# Fitting a nanobody to 8-oxo-dGTP diphosphatase

The site on this 8-oxo-dGTP diphosphatase posed a problem of mixed chemistry. Small nonpolar surfaces of proline and alanine lay among charged lysine, arginine and glutamate side chains, on helices beside a strand with exposed backbone. A binder for such a surface has to cover the nonpolar parts without stranding polar groups away from water or a partner.

Target sequence: MSEMRRIYDENFNYQGYMKERSQPLAPEEYYVVAGVMVVSRGKLLITKRAAGKTFEHQWEFTMGSVVGEETPLEGALRELSEEVGISVTKNDVDLLGTLKEEQKHSKIFLLVKDVDKITMQASEVEDYRFVGKEELENMLARGEFAPPMAARIKTYLPKIGDKLSD

Starting nanobody sequence: QVQLQESGGGLVQPGGSLRLSCAASGFTIGERVMYWVRQAPEKGLEWVSTIGPNTGRAYYKDSVKGRFTVSRDNAKNTLYLQMNSLKPEDAAQYYCATYEITTTTIIWYRGQGTQVTVSS

The two are predicted to dock like this:
């Protein structure tokens, strides 16, 4: 199945065409990634990237490219269901924010919901943890997160910090 | 301003060794996550290694683990990649990289790269 991604400009305006993931981007071309930070019982759900992926064995939260005709929210919820088996609707999540990054726009959502079961997609995820604020900060300080994910987590930690316990 | 300059590339035979350097200015290298990426002709950027701030904990792509070692010298504000037992598939332009966070923007920095060629 082809991973076609809509191409945007730096101001998040759709340019009317798509590119395959493997196609190079011109300097002015942006694609969209979307993901969900899940807080369950005061702890952030993090996943460890499986072998064979870029940044393998490093920690992240669920995020991926927005593909086809899905919205960023639809893409984020699809990734959450596929990678960790959490199925929720648009009414369950709030937008934390949008980041402009190097040739991508990142849309990051928040789910605050007690989660009892994780079903990992083994090709994408090799482990998971629920971590409180202190451990999250320690893991960041130790460099345990994939670098793009560390940057995104640091950006939004002030907004979600009161929802995290130790 | 943040600047990164890679050096130490060259031509080496299979099984040989090289040490790449990444001189940093405009920031303190030990305070940031640093990583190495590489790019072969007509391929995308491929992650090679990450080293965390302060602790020096390192991560490696499985295909280079045991052969490559990332390290830094804070006194020289320089990152290193020691590459041993080089294979033809390691041939690429190598870049060091880091990021900077502003209010709503994440900025990636990398240098111009240094070429590693592996041939018999």
């Amino acid at each position: 199945m082809s991973e076609m991604r809509r191409i945007y400009d730096e101001n998040f305006n759709y340019q009317g065409y798509m590119k395959e993931r493997s196609q190079p981007l011109a300097p002015e071309e942006y694609y969209v990634v979307a993901g969900v930070m899940v807080v369950s019982r005061g702890k952030l759900l993090i996943t460890k990237r499986a072998a064979g992926k870029t940044f393998e064995h490093q920690w992240e939260f669920t995020m991926g490219s927005v593909v086809g005709e899905e919205t960023p929210l639809e893409g984020a919820l699809r990734e959450l269901s596929e990678e960790v088996g959490i199925s929720v609707t648009k009414n369950d999540v709030d937008l934390l924010g949008t980041l402009k990054e190097e040739q991508k726009h990142s849309k990051i959502f928040l789910l605050v919901k007690d989660v009892d079961k994780i079903t990992m997609q083994a090709s994408e995820v090799e482990d998971y943890r629920f971590v409180g604020k202190e451990e999250l900060e320690n893991m960041l300080a130790r460099g345990e997160f994939a670098p793009p994910m560390a940057a995104r987590i640091k950006t939004y930690l002030p907004k979600i910090g009161d929802k995290l316990s130790d | 301003q943040v600047q990164l300059q890679e050096s130490g590339g060259g031509l080496v035979q299979p099984g040989g060794s090289l040490r790449l350097s990444c001189a940093a200015s405009g920031f303190t290298i030990g305070e940031r996550v640093m990583y190495w990426v590489r790019q072969a002709p007509e391929k995308g950027l491929e992650w090679v290694s990450t080293i965390g701030p302060n602790t020096g904990r390192a991560y490696y792509k499985d295909s280079v683990k045991g052969r490559f070692t990332v390290s830094r010298d804070n006194a020289k504000n320089t990152l290193y990649l020691q590459m041993n037992s080089l294979k033809p598939e390691d041939a690429a332009q190598y870049y060091c990289a880091t990021y900077e966070i502003t209010t709503t923007t994440i900025i990636w920095y990398r240098g111009q790269g240094t070429q590693v060629t592996v041939s018999s």

All structures and outcomes here were predicted by computation, and none was checked in the laboratory. Residues are numbered sequentially along each chain, not by an antibody scheme.

The starting nanobody touched the target with its framework and all three binding loops, CDR1, CDR2 and CDR3. Each new design was made from the best one so far, called the incumbent, and compared with it.

## p.Tyr99Phe

The CDR3 mutation p.Tyr99Phe ranked about level with the starting design, which remained the incumbent. Tyr99 had rested against target Pro147 and Ala151 and hydrogen-bonded to Lys154. Phenylalanine, lacking the hydroxyl, lay against Ala151 and Lys154, while binder Ile101 gained contact with target Thr155. The new packing may have offset the lost bond.

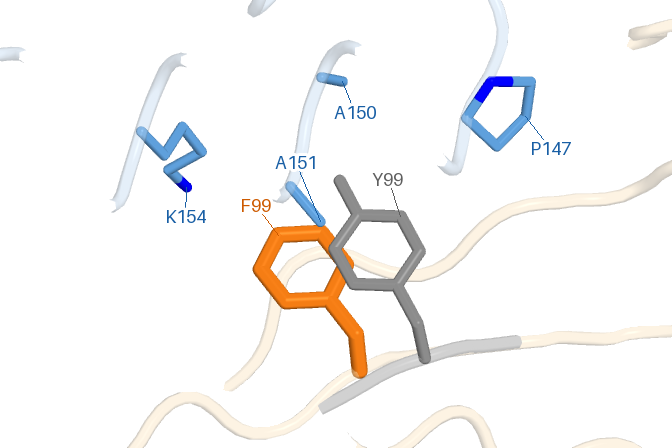
The p.Tyr99Phe site, with the old side chain in gray, the new one in orange, and target Pro147, Ala150, Ala151 and Lys154 in blue. In every panel, a dashed line is a polar contact in that particular model; the text counts only contacts that most of the models share.

## p.Val33Gln

With p.Val33Gln in CDR1, the design ranked better and became the incumbent. Valine had touched target Pro147, whereas the longer, polar glutamine hydrogen-bonded to target Lys154.

The nanobody also shifted. Its framework Leu45 met target Phe55 through packing and a backbone hydrogen bond, its Trp47 traded Phe55 for Gly143, and its Pro53 and Tyr59 left target Ala141 and Glu144, respectively. The gain could have come from the new seating as well as the glutamine's bond.

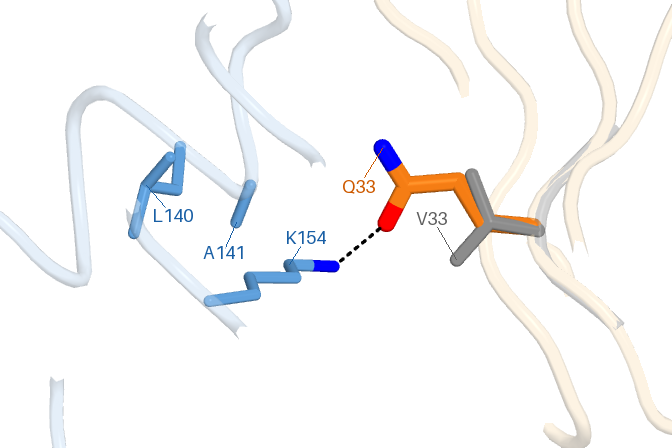
The p.Val33Gln site beside target Leu140, Ala141 and Lys154, with the old binder overlaid on the new pose.

## p.Tyr59Lys

In CDR2, p.Tyr59Lys was predicted to destabilize the complex and was dropped. The incumbent's tyrosine lay against target Ala141 and Arg142, but lysine contacted target Gln58 instead. The pose moved, separating binder Leu45 from target Phe55 and redirecting binder Gln33 from target Lys154 to the backbone of Phe145. A flexible cation was probably a poor substitute for a ring beside an arginine.

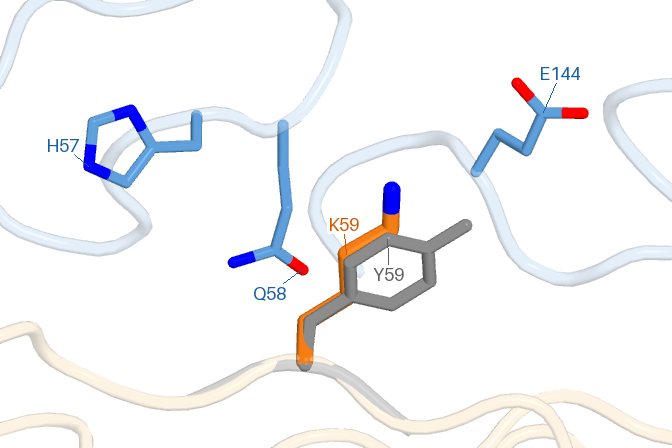
Target His57, Gln58 and Glu144 around p.Tyr59Lys, with the old binder superposed on the new pose.

## p.Tyr35Arg

The design carrying p.Tyr35Arg in CDR1 ranked far worse, leaving the incumbent in place. Tyr35 had covered target Pro147, a common pairing of aromatic and proline rings. The mutant could not be placed reliably, so its contacts were unknown, but putting a charge against that nonpolar surface was plausibly costly.

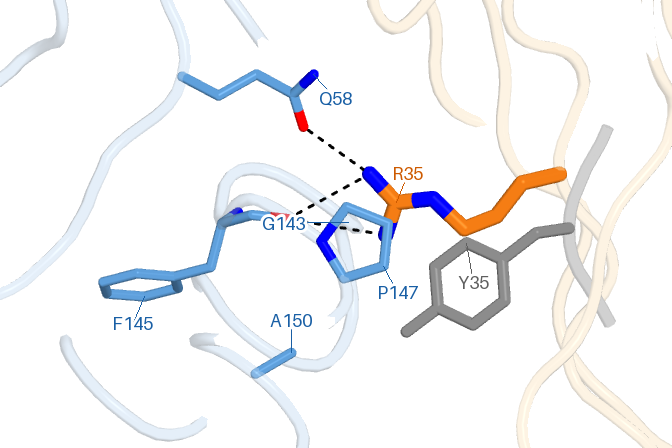
The p.Tyr35Arg site with target Gln58, Gly143, Phe145, Pro147 and Ala150.

## p.Trp108Tyr

The predicted effect of p.Trp108Tyr in CDR3 was negative, so tryptophan stayed. Its broad indole had spanned target Pro147, Pro148 and Ala151. Tyrosine kept only Pro148 of these, while touching and hydrogen-bonding to target Glu101. Binder Glu46 also came near the like-charged target Glu56. The added bond apparently did not repay the lost nonpolar cover and possible repulsion.

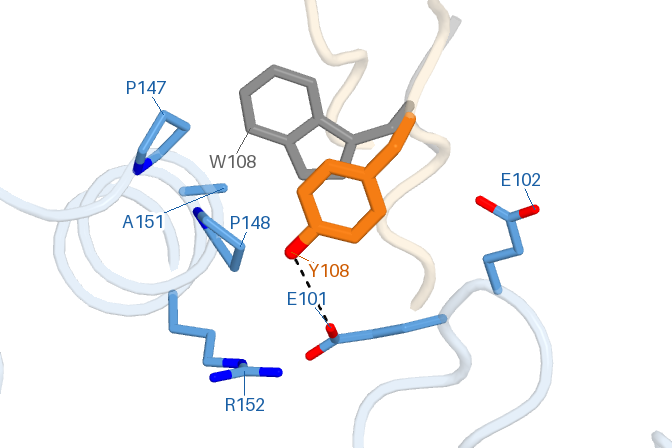
The p.Trp108Tyr site among target Glu101, Pro147, Pro148 and Ala151.

## p.Thr104Asp

Another CDR3 mutation, p.Thr104Asp, was superior by the score and was carried forward. Threonine and aspartate made the same main-chain hydrogen bond with the backbone of target Lys100, so this contact did not explain the gain. Longer-range attraction between the carboxylate and that lysine was one possibility, although no salt bridge appeared.

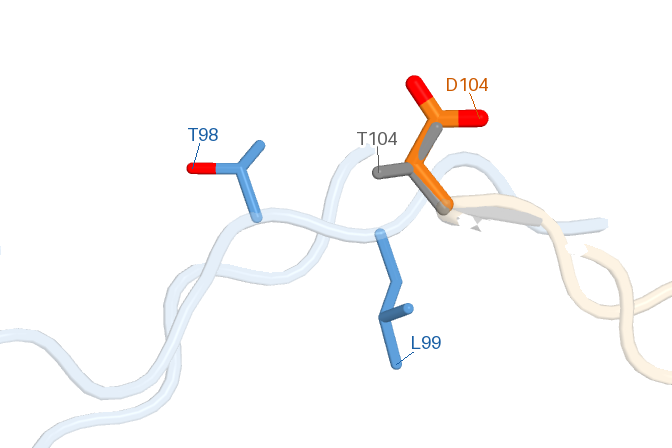
The p.Thr104Asp site next to target Thr98 and Leu99.

## p.Tyr99Met and p.Ile106Leu

Together, p.Tyr99Met and p.Ile106Leu in CDR3 were predicted to destabilize the complex greatly, and neither was kept. Methionine settled on target Pro147 and Pro148, giving up tyrosine's contact with Ala151 and its bond to Lys154. Leucine retained the backbone bond to target Lys100 and the packing with Glu101 and Ala151, but lost Leu99 and Arg152.

Binder Gln33 also lost a bond that it made in the incumbent to the backbone of target Leu140. Hydrophobicity seemed insufficient without matching shape, though the loss could not be assigned to either mutation.

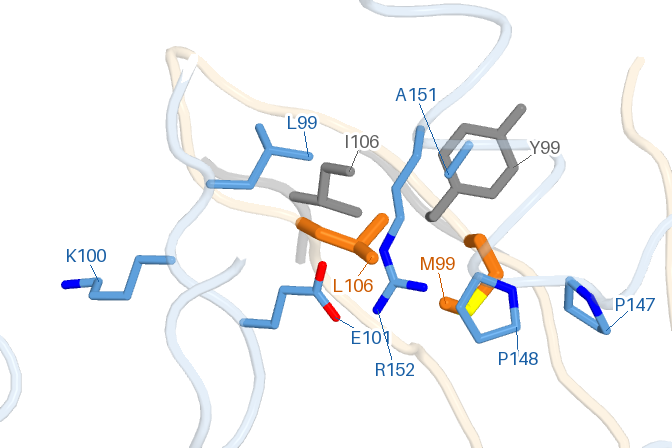
The p.Tyr99Met and p.Ile106Leu sites with target Leu99, Lys100, Glu101, Pro147, Pro148, Ala151 and Arg152.

## p.Ile101Trp and p.Thr105Glu

Combining p.Ile101Trp and p.Thr105Glu in CDR3 gave a design far inferior by the score, which was set aside. Binder Ile101 had leaned on target Lys154 and Thr155, and binder Thr105 on target Lys100. No dependable arrangement emerged for the mutant. Tryptophan may have been too bulky, or glutamate may have disturbed the loop, but the two were not separated.

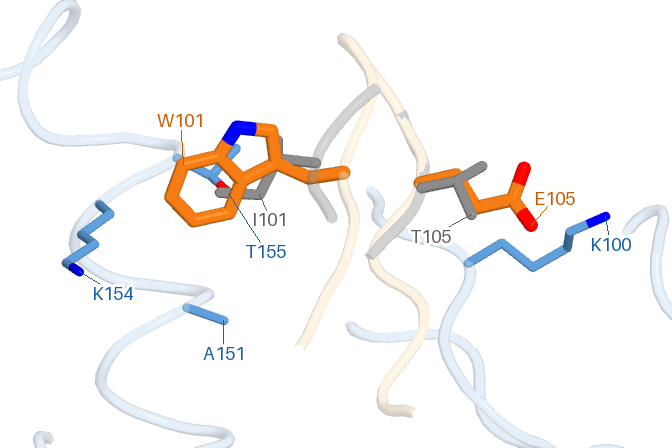
Target Lys100, Ala151, Lys154 and Thr155 around p.Ile101Trp and p.Thr105Glu.

## p.Tyr35Arg with Asp104 present

Made on the incumbent that now carried Asp104, p.Tyr35Arg again ranked far worse and was discarded. Replacing the CDR1 ring that sat on target Pro147 once more left the binding geometry uncertain. The gain in CDR3 evidently could not compensate.

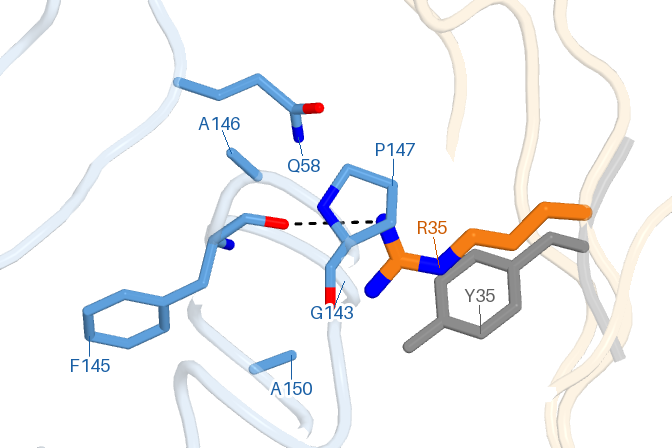
The p.Tyr35Arg site near target Gln58, Phe145, Ala146 and Pro147.

## p.Tyr59Asp

For p.Tyr59Asp in CDR2, the predicted effect was strongly negative, and the incumbent stood. Where tyrosine had covered target Ala141 and Arg142, the short aspartate only grazed Arg142, despite their opposite charges. With both lysine and aspartate ranking below tyrosine, the ring's reach and flat surface seemed more useful here than charge of either sign.

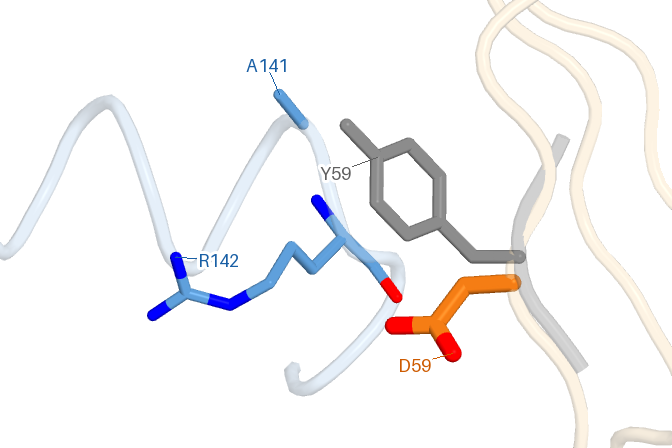
The p.Tyr59Asp site with target Ala141 and Arg142.

## p.Ile101Val

The CDR3 mutation p.Ile101Val ranked worse and was not retained. Isoleucine had reached both target Lys154 and Thr155, while valine, one carbon smaller, merely brushed Thr155. That carbon probably bridged the gap to the helix, where even lysine offers a hydrocarbon stem for packing.

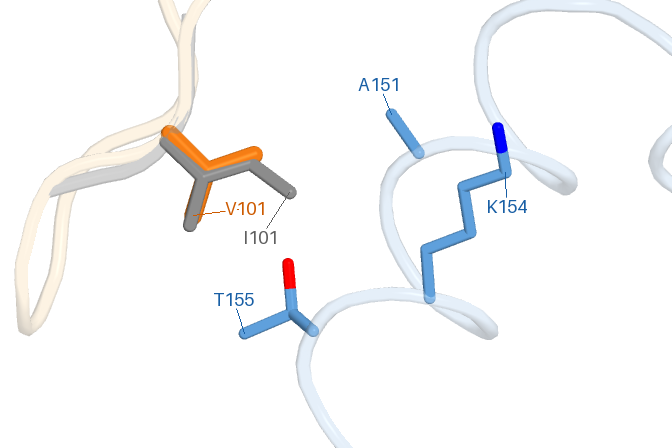
Target Ala151, Lys154 and Thr155 beside p.Ile101Val.

## p.Asp104Val

With p.Asp104Val, the design was inferior by the score, so aspartate remained in CDR3. The backbone bond to target Lys100 persisted, and again the contacts offered no explanation. Aspartate had now outranked threonine and valine, both uncharged and beta-branched, so either its charge or its conformational preferences might have mattered.

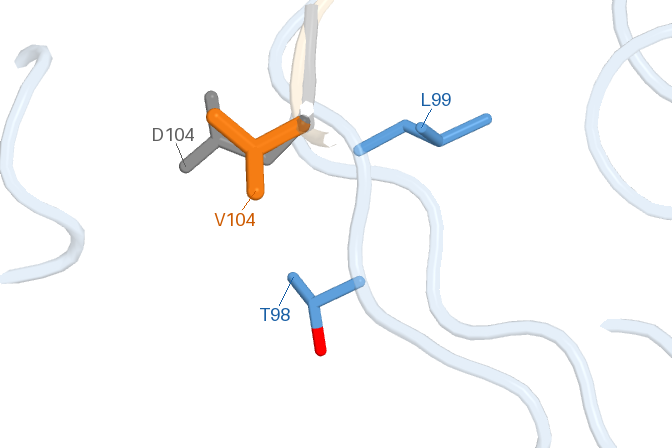
The p.Asp104Val site alongside target Thr98 and Leu99.

## p.Ile106Val

A large destabilization of the complex was predicted for p.Ile106Val in CDR3, and isoleucine was kept. Valine preserved the backbone bond to target Lys100 and the contacts with Leu99 and Ala151, but no longer reached Glu101 or Arg152. Binder Trp108 also lost target Ala151, although binder Tyr99 gained packing against Lys154. Isoleucine appeared to fill the space between the target's strand and helix, which neither valine nor the earlier leucine contacted as fully.

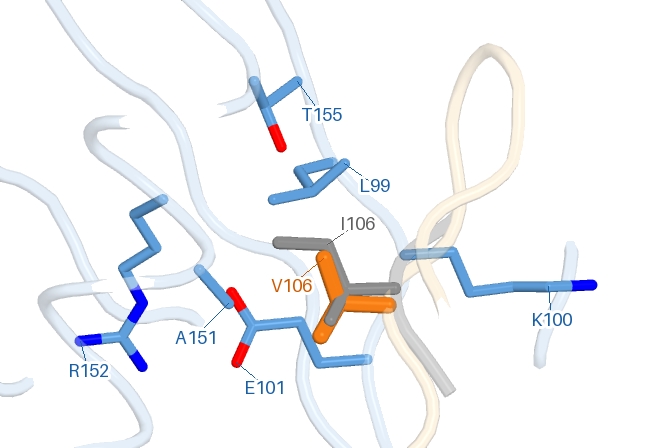
The p.Ile106Val site among target Leu99, Lys100, Glu101, Ala151 and Arg152.

## p.Tyr99Phe and p.Thr102Gly

The CDR3 pair p.Tyr99Phe and p.Thr102Gly had a positive predicted effect, and this design became the incumbent. Phenylalanine stayed on target Ala151 and replaced tyrosine's hydrogen bond to Lys154 with packing. Binder position 102 had no lasting target contact before or after.

Because p.Tyr99Phe alone had been neutral, glycine may have helped by letting the loop relax. That earlier design lacked Gln33 and Asp104, however, and glycine was never tried alone, so the credit belonged to the pair.

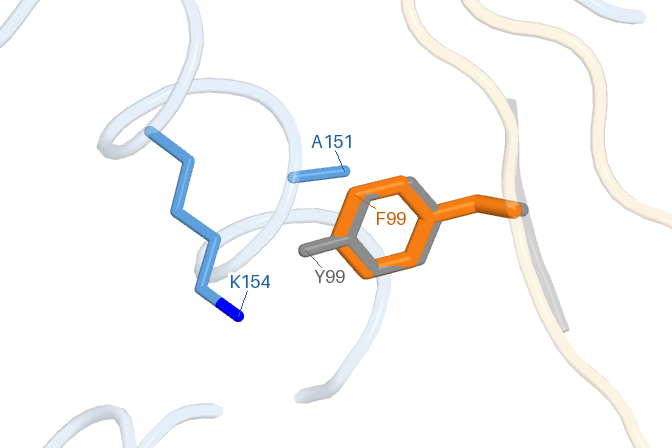
The p.Tyr99Phe site against target Ala151 and Lys154.

## p.Tyr35Phe

In CDR1, p.Tyr35Phe left the ranking essentially unchanged, and the incumbent kept tyrosine. Both rings rested on target Pro147. Taken with the arginine designs, this suggested that the aromatic ring did the work and the hydroxyl was dispensable.

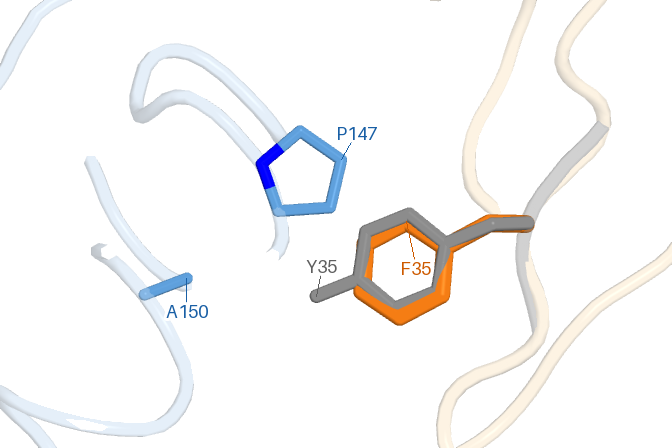
Target Pro147 and Ala150 next to p.Tyr35Phe.

## p.Thr50His and p.Ile101Asn

The design joining p.Thr50His in CDR2 with p.Ile101Asn in CDR3 ranked far worse and was dropped. Thr50 had only skimmed target Ala141 and Gly143, whereas histidine pressed against target Gln58 and Pro147 and hydrogen-bonded to Gln58 and the Gly143 backbone. Asparagine exchanged isoleucine's packing on target Lys154 and Thr155 for bonds to Thr155 and the Ala151 backbone.

Meanwhile the pose shifted, breaking the bonds from binder Gln33 to target Leu140 and Lys154, and from binder Leu45 to target Phe55. Neither mutation was isolated. New hydrogen bonds must repay the cost of shedding water, and these perhaps could not also cover the interactions they displaced.

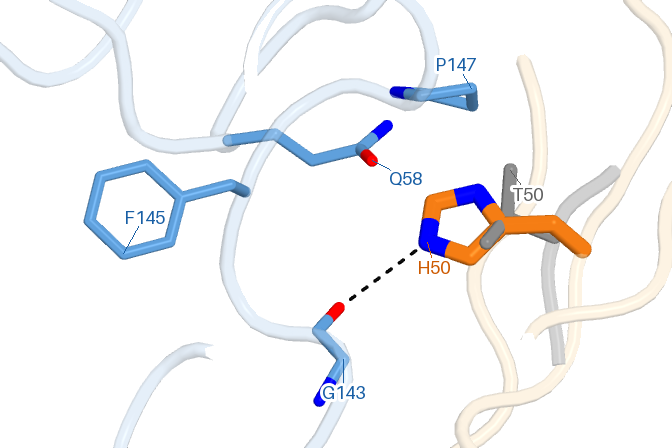
The p.Thr50His site with target Gln58, Gly143, Phe145 and Pro147, the old binder aligned to the new pose.

## The final design and what this target asks for

The best design overall carried p.Val33Gln, p.Tyr99Phe, p.Thr102Gly and p.Thr104Asp. It ranked far better than the start, and its interface was predicted with confidence.

Final nanobody sequence: QVQLQESGGGLVQPGGSLRLSCAASGFTIGERQMYWVRQAPEKGLEWVSTIGPNTGRAYYKDSVKGRFTVSRDNAKNTLYLQMNSLKPEDAAQYYCATFEIGTDTIIWYRGQGTQVTVSS

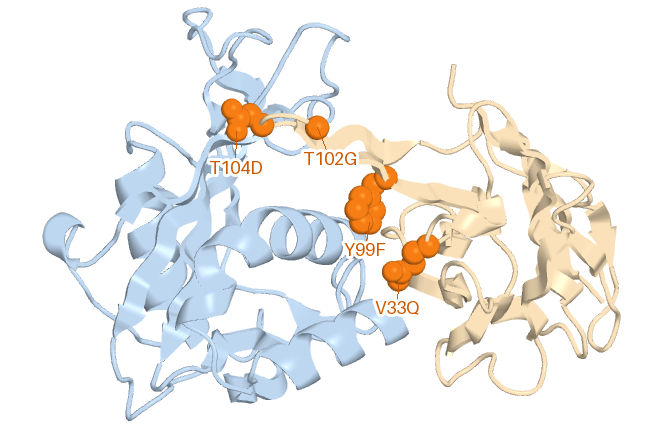
The whole final complex, with the target in pale blue, the binder in pale orange and the side chains changed from the start as orange spheres.

The predictions favored closely fitted nonpolar side chains in CDR3: Ile106 between the target's strand and helix, Ile101 against target Lys154 and Thr155, and Trp108 across target Pro147, Pro148 and Ala151. They also favored aromatic rings elsewhere on the binder: tyrosine or phenylalanine at 35, tyrosine at 59, and phenylalanine at 99 when paired with Gly102.

Around this packing, the preferred polar residues were binder Gln33, bonded to target Lys154 and the Leu140 backbone, and binder Asp104, whose advantage remained unexplained. Backbone bonds joined binder positions 104 and 106 to target Lys100, and binder Leu45 to target Phe55.

The predictions disfavored shrinking binder positions 101, 106 or 108, replacing the rings at 35 or 59 with the charged residues tried, and adding hydrogen bonds at the expense of established packing.